A binder for this site on the bacterial ribonuclease P protein component has to satisfy mixed chemistry. Acidic and basic side chains lie close to aliphatic ones, on a surface built from helices, strands and loops, and any polar group that the binder covers gives up water and needs a partner in return.

Target sequence: MLASKYRLKKRMNFARCEIDGRLIQSRSFGVEIYDRKDKDNSRFGFIISTRISKKAVVRNKIKRTISDYIRININMIKNGLDVVFLIKPAILKLNKEQIENEIYEIIIKNLQK

Starting minibinder, 94 residues: SLIRFLKRAARSFSLDGLSPKNNKRVKDMLQDFYEEVLELGGEESEDPEVIERLAKEYNESQREELKDNPKVGRIFLKVVLRLAYAPDDYPFAQ

This is the structural model for those sequences.
């Protein structure tokens, strides 16, 4: 899990990613990225519809899988970014390694220092 | 249904942090895109992956018209993605 300082909070910060962020599309998720242009740590948020699963345990497992991978790799990620993951149903067909590989590609192409 | 969400978005789209002019431009793009999805019809018009691809192609076709304000195109794509994958995120689409 990500420490609280790395979690994107407040509706207005999510709205800023939606309005002013750039968009990276992937099979398992869409990724919105807003560059705050400051030196503070990057923050990560998740949009996981009940249409993905009505079971909170499943939605929380998805969030945890992505969050844990980000935590392990946080030192290679730029500071100053607000990042929102919009989860797609295709993620349910992937194992942990496949999800992590997809996140890795996003990191190296878009989020790397 | 995805076509129904697109129809409602085209009719009622608004984001609070977006100017009235840009809200109207995104709304107009959603109307045009909704009409393209209607022409597609059938099961493909309800497939989120198909709709996502079509939205990207539509947005690219508008590149010249959006040159002065590329933000509008990015917002259009993000709206379509939310309609396809997380429609509950938008009150106007309910």
């Amino acid at each position: 899990m990500l420490a609280s300082k790395y979690r994107l909070k407040k509706r207005m910060n999510f709205a800023r990613c939606e309005i002013d962020g750039r968009l990276i599309q992937s099979r398992s998720f869409g990724v919105e990225i807003y560059d705050r242009k400051d030196k503070d740590n990057s923050r990560f948020g998740f949009i996981i519809s009940t249409r993905i699963s009505k079971k909170a345990v499943v939605r929380n497992k998805i969030k945890r899988t992505i969050s844990d991978y980000i935590r392990i790799n946080i030192n290679m990620i730029k500071n100053g970014l607000d990042v929102v993951f919009l989860i797609k149903p295709a993620i349910l067909k992937l194992n942990k390694e496949q999800i992590e590989n997809e996140i890795y590609e996003i990191i190296i192409k878009n989020l790397q220092k | 249904s995805l076509i129904r969400f697109l129809k409602r978005a085209a009719r009622s789209f608004s984001l609070d942090g977006l100017s009235p002019k840009n809200n109207k431009r995104v709304k107009d793009m959603l109307q045009d895109f909704y009409e393209e999805v209607l022409e597609l019809g059938g099961e493909e018009s309800e497939d989120p992956e198909v709709i996502e691809r079509l939205a990207k192609e539509y947005n690219e076709s508008q590149r010249e018209e959006l040159k002065d304000n590329p933000k509008v195109g990015r917002i259009f794509l993000k709206v379509v993605l939310r309609l396809a994958y997380a429609p509950d995120d938008y009150p106007f689409a309910q």

All structures and binding outcomes here are computed, not measured. Each round modifies the incumbent, the best design so far. Target residues are labelled as such, and all others belong to the binder.

Round 1 changes Asp89 to Leu, in a loop where the aspartate only grazes target Ile47. The variant is predicted to bind much more strongly than the starting design and becomes the incumbent. Leu89 packs against target Ile47, probably a more congenial neighbour for a hydrocarbon than for a carboxylate.

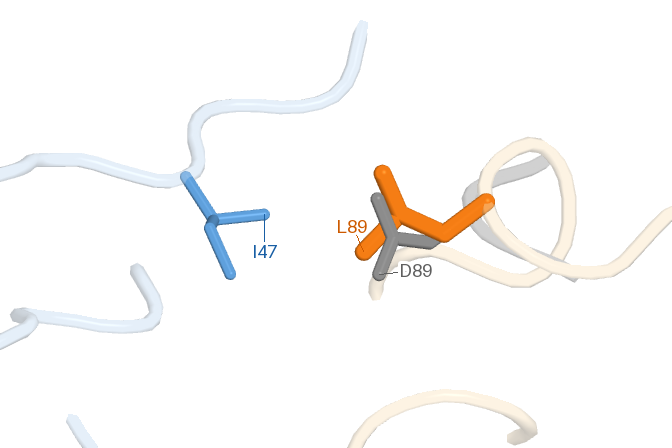
Asp89 to Leu beside target Ile47, with the old side chain gray, the new one orange and the target residue blue. Only one of the repeated predictions is pictured each time, with dashes for its possible hydrogen bonds; the text goes by what most predictions agree on, which may be fewer bonds.

Round 2 changes Leu89 to Phe, replacing the side chain that now rests on target Ile47. Predicted affinity is far lower than the incumbent's, so Leu stays. Phe89 reaches the same isoleucine, and the contacts alone do not explain the loss; a rigid ring may fit this loop less comfortably.

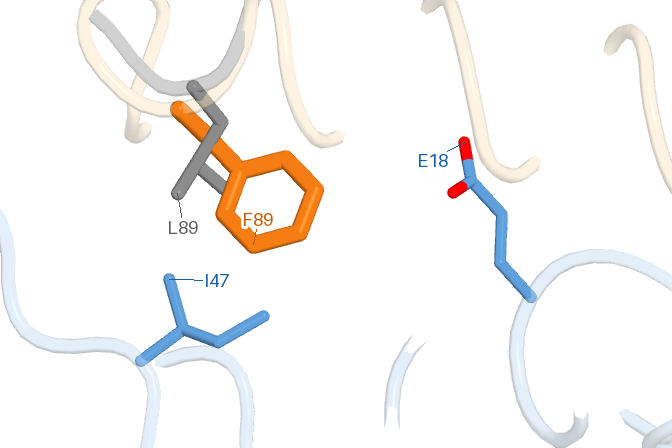
Leu89 to Phe, with target Glu18 and Ile47.

Round 3 changes Ile75 to Tyr in helix 4, where the isoleucine lies against target Ile19. Against the incumbent, the substitution is expected to lose heavily on binding. The variant has no reliable modelled position on the target, perhaps because a long, polar-tipped ring cannot reproduce the fit between two isoleucines.

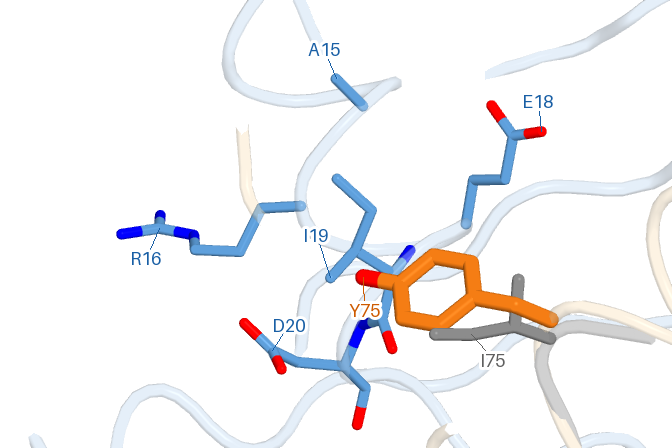
Ile75 to Tyr, laid onto the earlier design's pose, near target Glu18, Ile19 and Asp20.

Round 4 pairs Leu18 to Val with Lys56 to Val. The loop leucine brushes target Ile19, and the helix 3 lysine brushes target Gln25. Swapping in both valines leaves a weaker predicted binder. Val18 sits more firmly on target Ile19 and Val56 remains marginal, but Arg82 loses its salt bridge to target Glu18. The interface may have shifted, though neither substitution can be singled out.

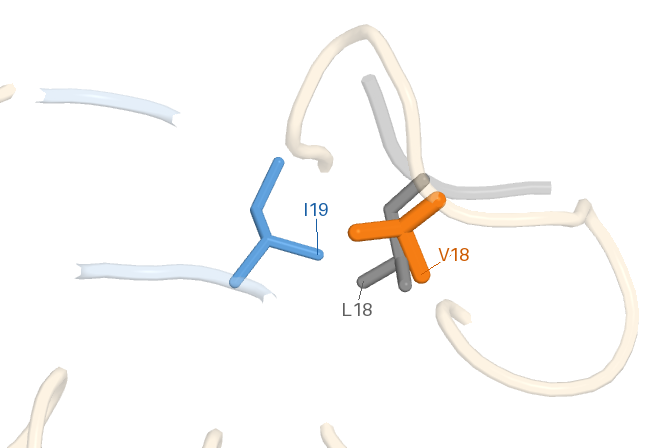
Leu18 to Val, with target Ile19.

Round 5 changes Leu81 to Val in helix 4, where the leucine covers target strand residues Leu23 and Gln25. As modelled, the variant seems to bind much less strongly than the incumbent. No dependable complex emerges. Valine is shorter and less suited to helices, so it may both fall short of the strand and unsettle helix 4.

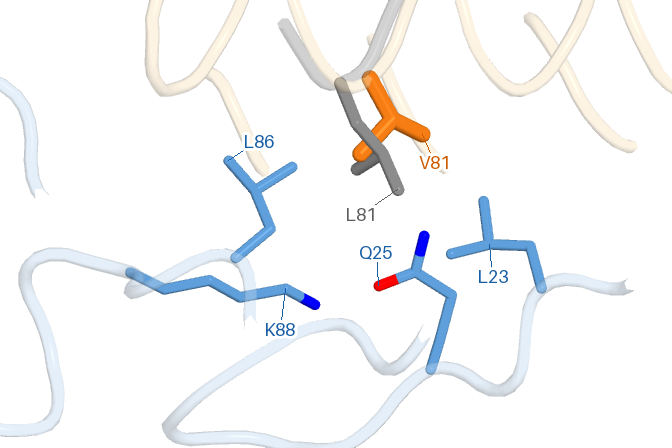
Leu81 to Val, with target Leu23, Gln25, Leu86 and Lys88.

Round 6 changes Asp16 to Pro, at a loop position with no lasting target contact. Computed affinity is higher, and the new incumbent carries Pro16 alongside Leu89. The proline makes no lasting contact either, so the benefit is presumably indirect. Its restricted backbone could steady neighbouring Leu15, which lies on target Glu18 and Ile19.

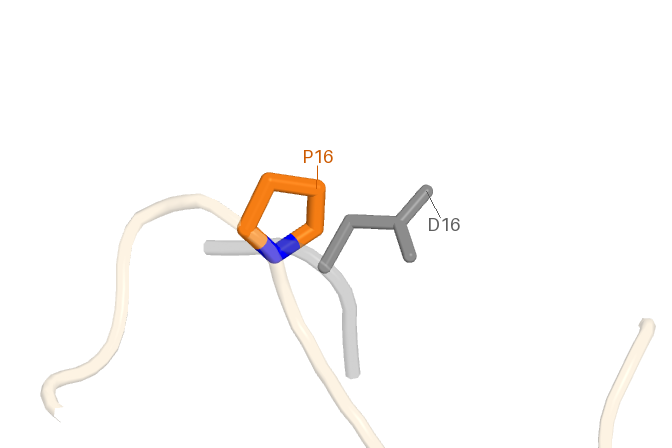
Asp16 to Pro, with no target residue close enough to be drawn.

Round 7 combines Lys78 to Asn with Arg82 to Ile, both in helix 4. Lys78 hydrogen-bonds to the backbone of target Cys17, Glu18 and Gly21, and packs against target Glu18, Leu23 and Glu32. Arg82 rests on target Glu18 and forms salt bridges with both glutamates. The pair is predicted to lose badly to the incumbent. The variant cannot be placed with confidence. Removing two positive charges plausibly leaves this acidic patch unsatisfied, but the share of each is unknown.

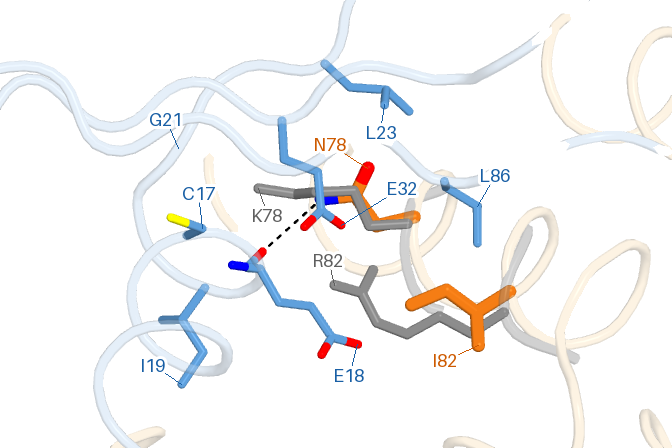
Lys78 to Asn and Arg82 to Ile, with target residues including Cys17, Glu18, Gly21 and Glu32.

Round 8 changes Gly17 to Ile, where the loop just skims target Ile19. The swap is expected to leave a much weaker binder than the incumbent. No trustworthy pose is available to explain why. Glycine permits tight approaches and unusual backbone angles, and a branched side chain may deny the loop either.

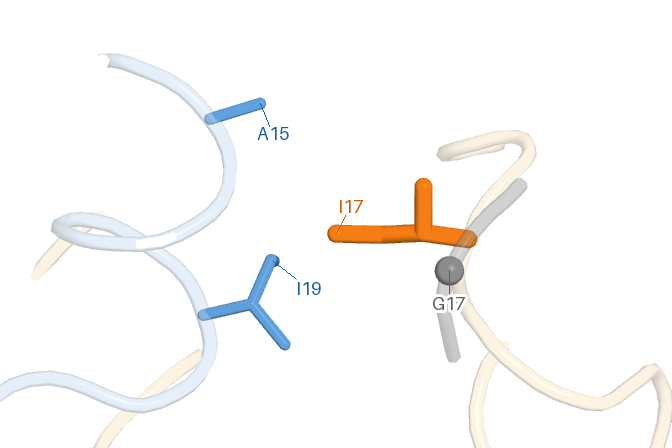
Gly17 to Ile, with target Ala15 and Ile19.

Round 9 joins Lys78 to Glu with Ala86 to Gly. The lysine donates the backbone hydrogen bonds described above, while the loop alanine lightly touches target Ile47, Ser49 and Leu86. In the prediction, this variant binds far less strongly than the incumbent. Its placement is uncertain. Glutamate cannot donate those bonds and would face two target carboxylates, a likely penalty, although added flexibility at Gly86 may also contribute.

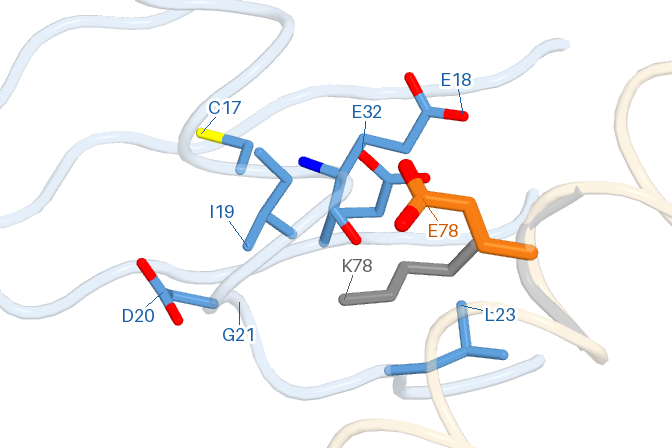
Lys78 to Glu, laid onto the earlier design's pose, near target Cys17, Glu18, Gly21 and Glu32.

Round 10 changes Ile75 to Phe, again at the contact with target Ile19. Predicted affinity falls far below the incumbent's. As with tyrosine, no convincing complex forms. Since phenylalanine lacks the hydroxyl, the size or shape of the ring is the likelier problem for both.

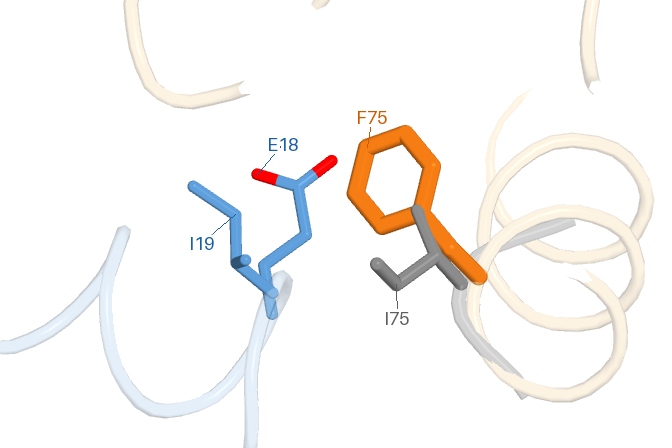
Ile75 to Phe, with target Glu18 and Ile19.

Round 11 makes two substitutions, Glu65 to Arg in helix 3 and Phe92 to Tyr in a loop. Neither original residue touches the target consistently. The pair is expected to win on binding, and both pass into the incumbent. The new residues also lack consistent target contacts, leaving the gain unexplained. An effect on the binder's own fold or charge is possible, and neither can be credited alone.

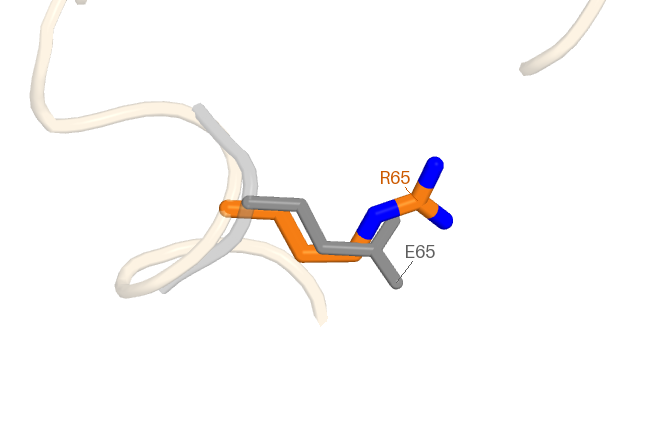
Glu65 to Arg, with no target residue near enough to show.

Round 12 combines Ile75 to Met with Leu89 to Phe. Ile75 lies on target Ile19, and in the present incumbent Leu89 rests on target Ser49. Swapping in the pair leaves a far weaker predicted binder. Met75 moves to target Glu18, while Phe89 spreads over target Ile47, Ile48 and Ser49. Elsewhere, Leu15 leaves target Glu18, Tyr85 leaves target Leu86, and Lys56 approaches the like charge of target Lys88. The ring's wider footprint apparently does not make up for these disturbances.

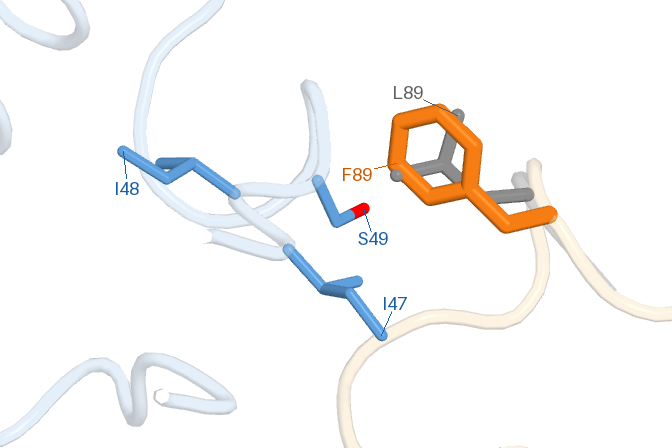
Leu89 to Phe, with target Ile47, Ile48 and Ser49.

Round 13 changes Ile75 to Gln and Lys78 to Trp, replacing a partner of target Ile19 and the lysine that bonds to the target backbone. The modelled variant seems to bind much less strongly than the incumbent. Gln75 hydrogen-bonds to target Glu18, and Trp78 lies across target Glu18, Leu23, Glu32 and Leu86 without the lysine's hydrogen bonds. Arg74 picks up bonds to the target backbone, but Arg82 loses its salt bridge to target Glu32. The new contacts appear to be a poor trade for the original packing and charge pairing.

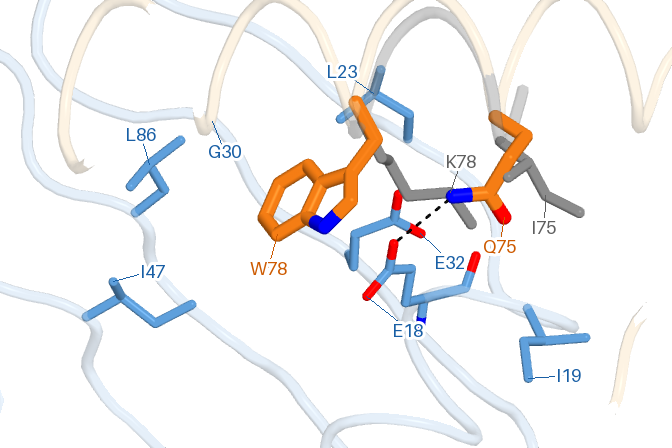
Lys78 to Trp and Ile75 to Gln, with target residues including Glu18, Ile19, Leu23 and Glu32.

Round 14 changes Lys78 to Arg, where the lysine meets the backbone of target Cys17, Glu18 and Gly21. Computed affinity is far lower than the incumbent's. Arg78 gains a salt bridge to target Glu32 but drops the bond to target Cys17. Leu81 also comes off target Leu23, and Arg82 and Tyr90 stop packing against target Glu18. Positive charge thus seems insufficient: the broad guanidinium probably cannot sit where the compact ammonium does without displacing its neighbours.

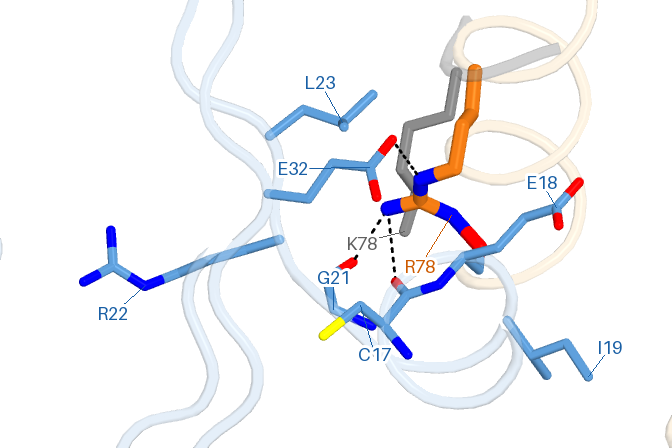
Lys78 to Arg, with target residues including Cys17, Glu18, Gly21, Leu23 and Glu32.

Round 15 changes Ile75 to Met alone, at the contact with target Ile19. Against the incumbent, it is predicted to lose on binding. Met75 again shifts to target Glu18, and Leu15 and Tyr85 lose the same contacts as in round 12, which ties those losses to the methionine. The flexible chain probably holds the helix in place less well than isoleucine. The penalty is smaller than in round 12, suggesting that Phe89 adds its own cost there.

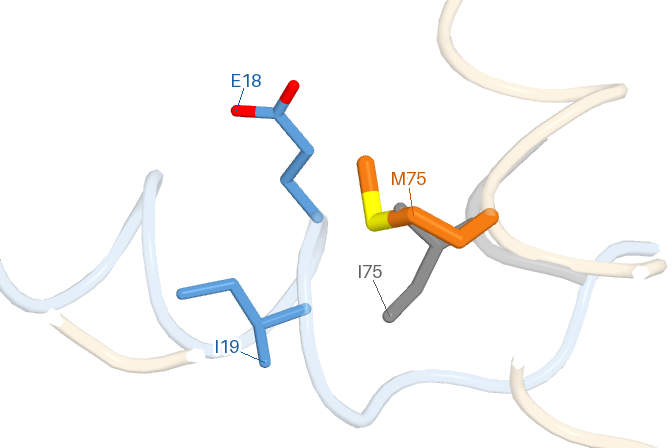
Ile75 to Met, with target Glu18 and Ile19.

Round 16 changes Tyr85 to Glu in helix 4, where the ring lies against target Leu86, Lys88 and Pro89. The swap is expected to leave a much weaker binder than the incumbent. The variant finds no well-defined position. Although glutamate could in principle pair with target Lys88, this patch seems to need the broad packing surface that a ring offers.

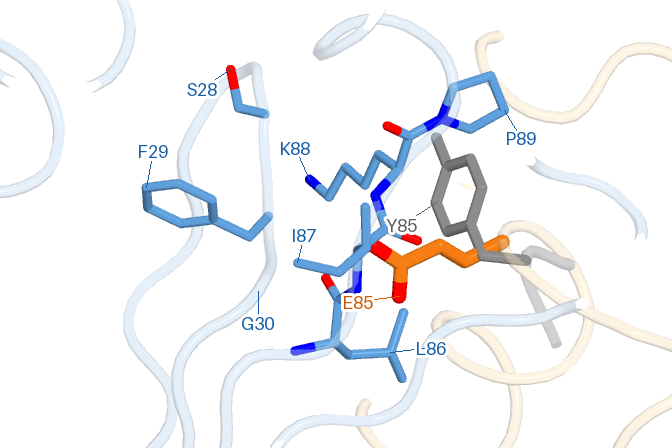
Tyr85 to Glu, laid onto the earlier design's pose, near target Leu86, Lys88 and Pro89.

Round 17 pairs Leu81 to Ile with Tyr85 to Arg. The leucine covers target Leu23 and Gln25, and the tyrosine covers target Leu86, Lys88 and Pro89. The variant is predicted to bind far less strongly than the incumbent. Its pose is too uncertain to read. Altered branching may spoil the fit at position 81, and arginine may repel target Lys88, but the two effects are not separated.

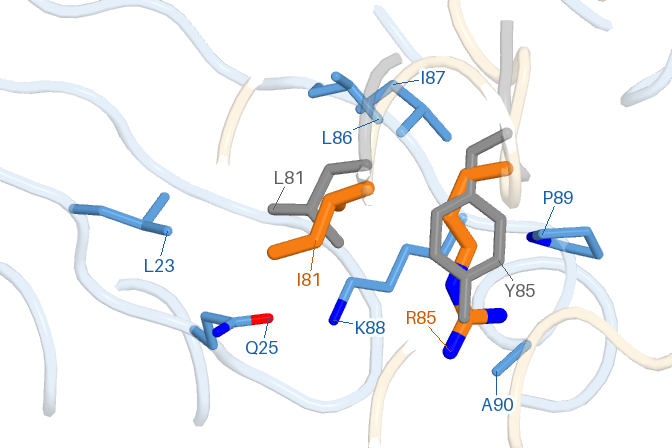
Tyr85 to Arg and Leu81 to Ile, with target residues including Leu23, Gln25, Lys88 and Pro89.

The best design overall is the incumbent from round 11, carrying Asp16 to Pro, Glu65 to Arg, Asp89 to Leu and Phe92 to Tyr. It is predicted to bind far better than the starting design, with a confidently modelled interface.

Final sequence: SLIRFLKRAARSFSLPGLSPKNNKRVKDMLQDFYEEVLELGGEESEDPEVIERLAKEYNESQRERLKDNPKVGRIFLKVVLRLAYAPDLYPYAQ

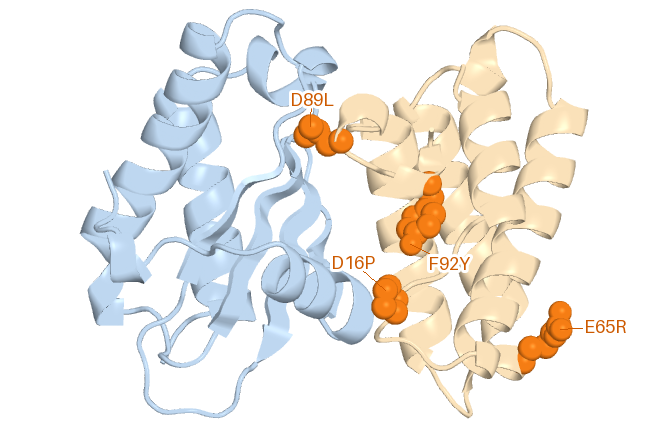
The final complex, with the target pale blue, the binder pale orange and the side chains that differ from the start as orange spheres.

The predictions favor an interface carried by helix 4. They call for lysine specifically at position 78, bonding to the backbone of target Cys17, Glu18 and Gly21. Arg82 pairs with target Glu32 beside it, though that arginine is never varied alone. Around this polar centre, they favor isoleucine at 75 on target Ile19, leucine at 81 on target Leu23 and Gln25, and tyrosine at 85 on target Leu86, Lys88 and Pro89.

In the loops, the predictions favor a medium-sized aliphatic residue at 89, proline at 16 and glycine at 17. The best design also has Asp88 hydrogen-bonding to target Ser49 and Thr50, and Tyr90 to target Glu18, both untested by substitution, while Arg65 and Tyr92 are supported only as a pair. The choices to avoid, on these predictions, are aromatic rings or methionine at 75, phenylalanine at 89, a shorter chain at 81, a charged residue at 85, and replacing Lys78, even with arginine.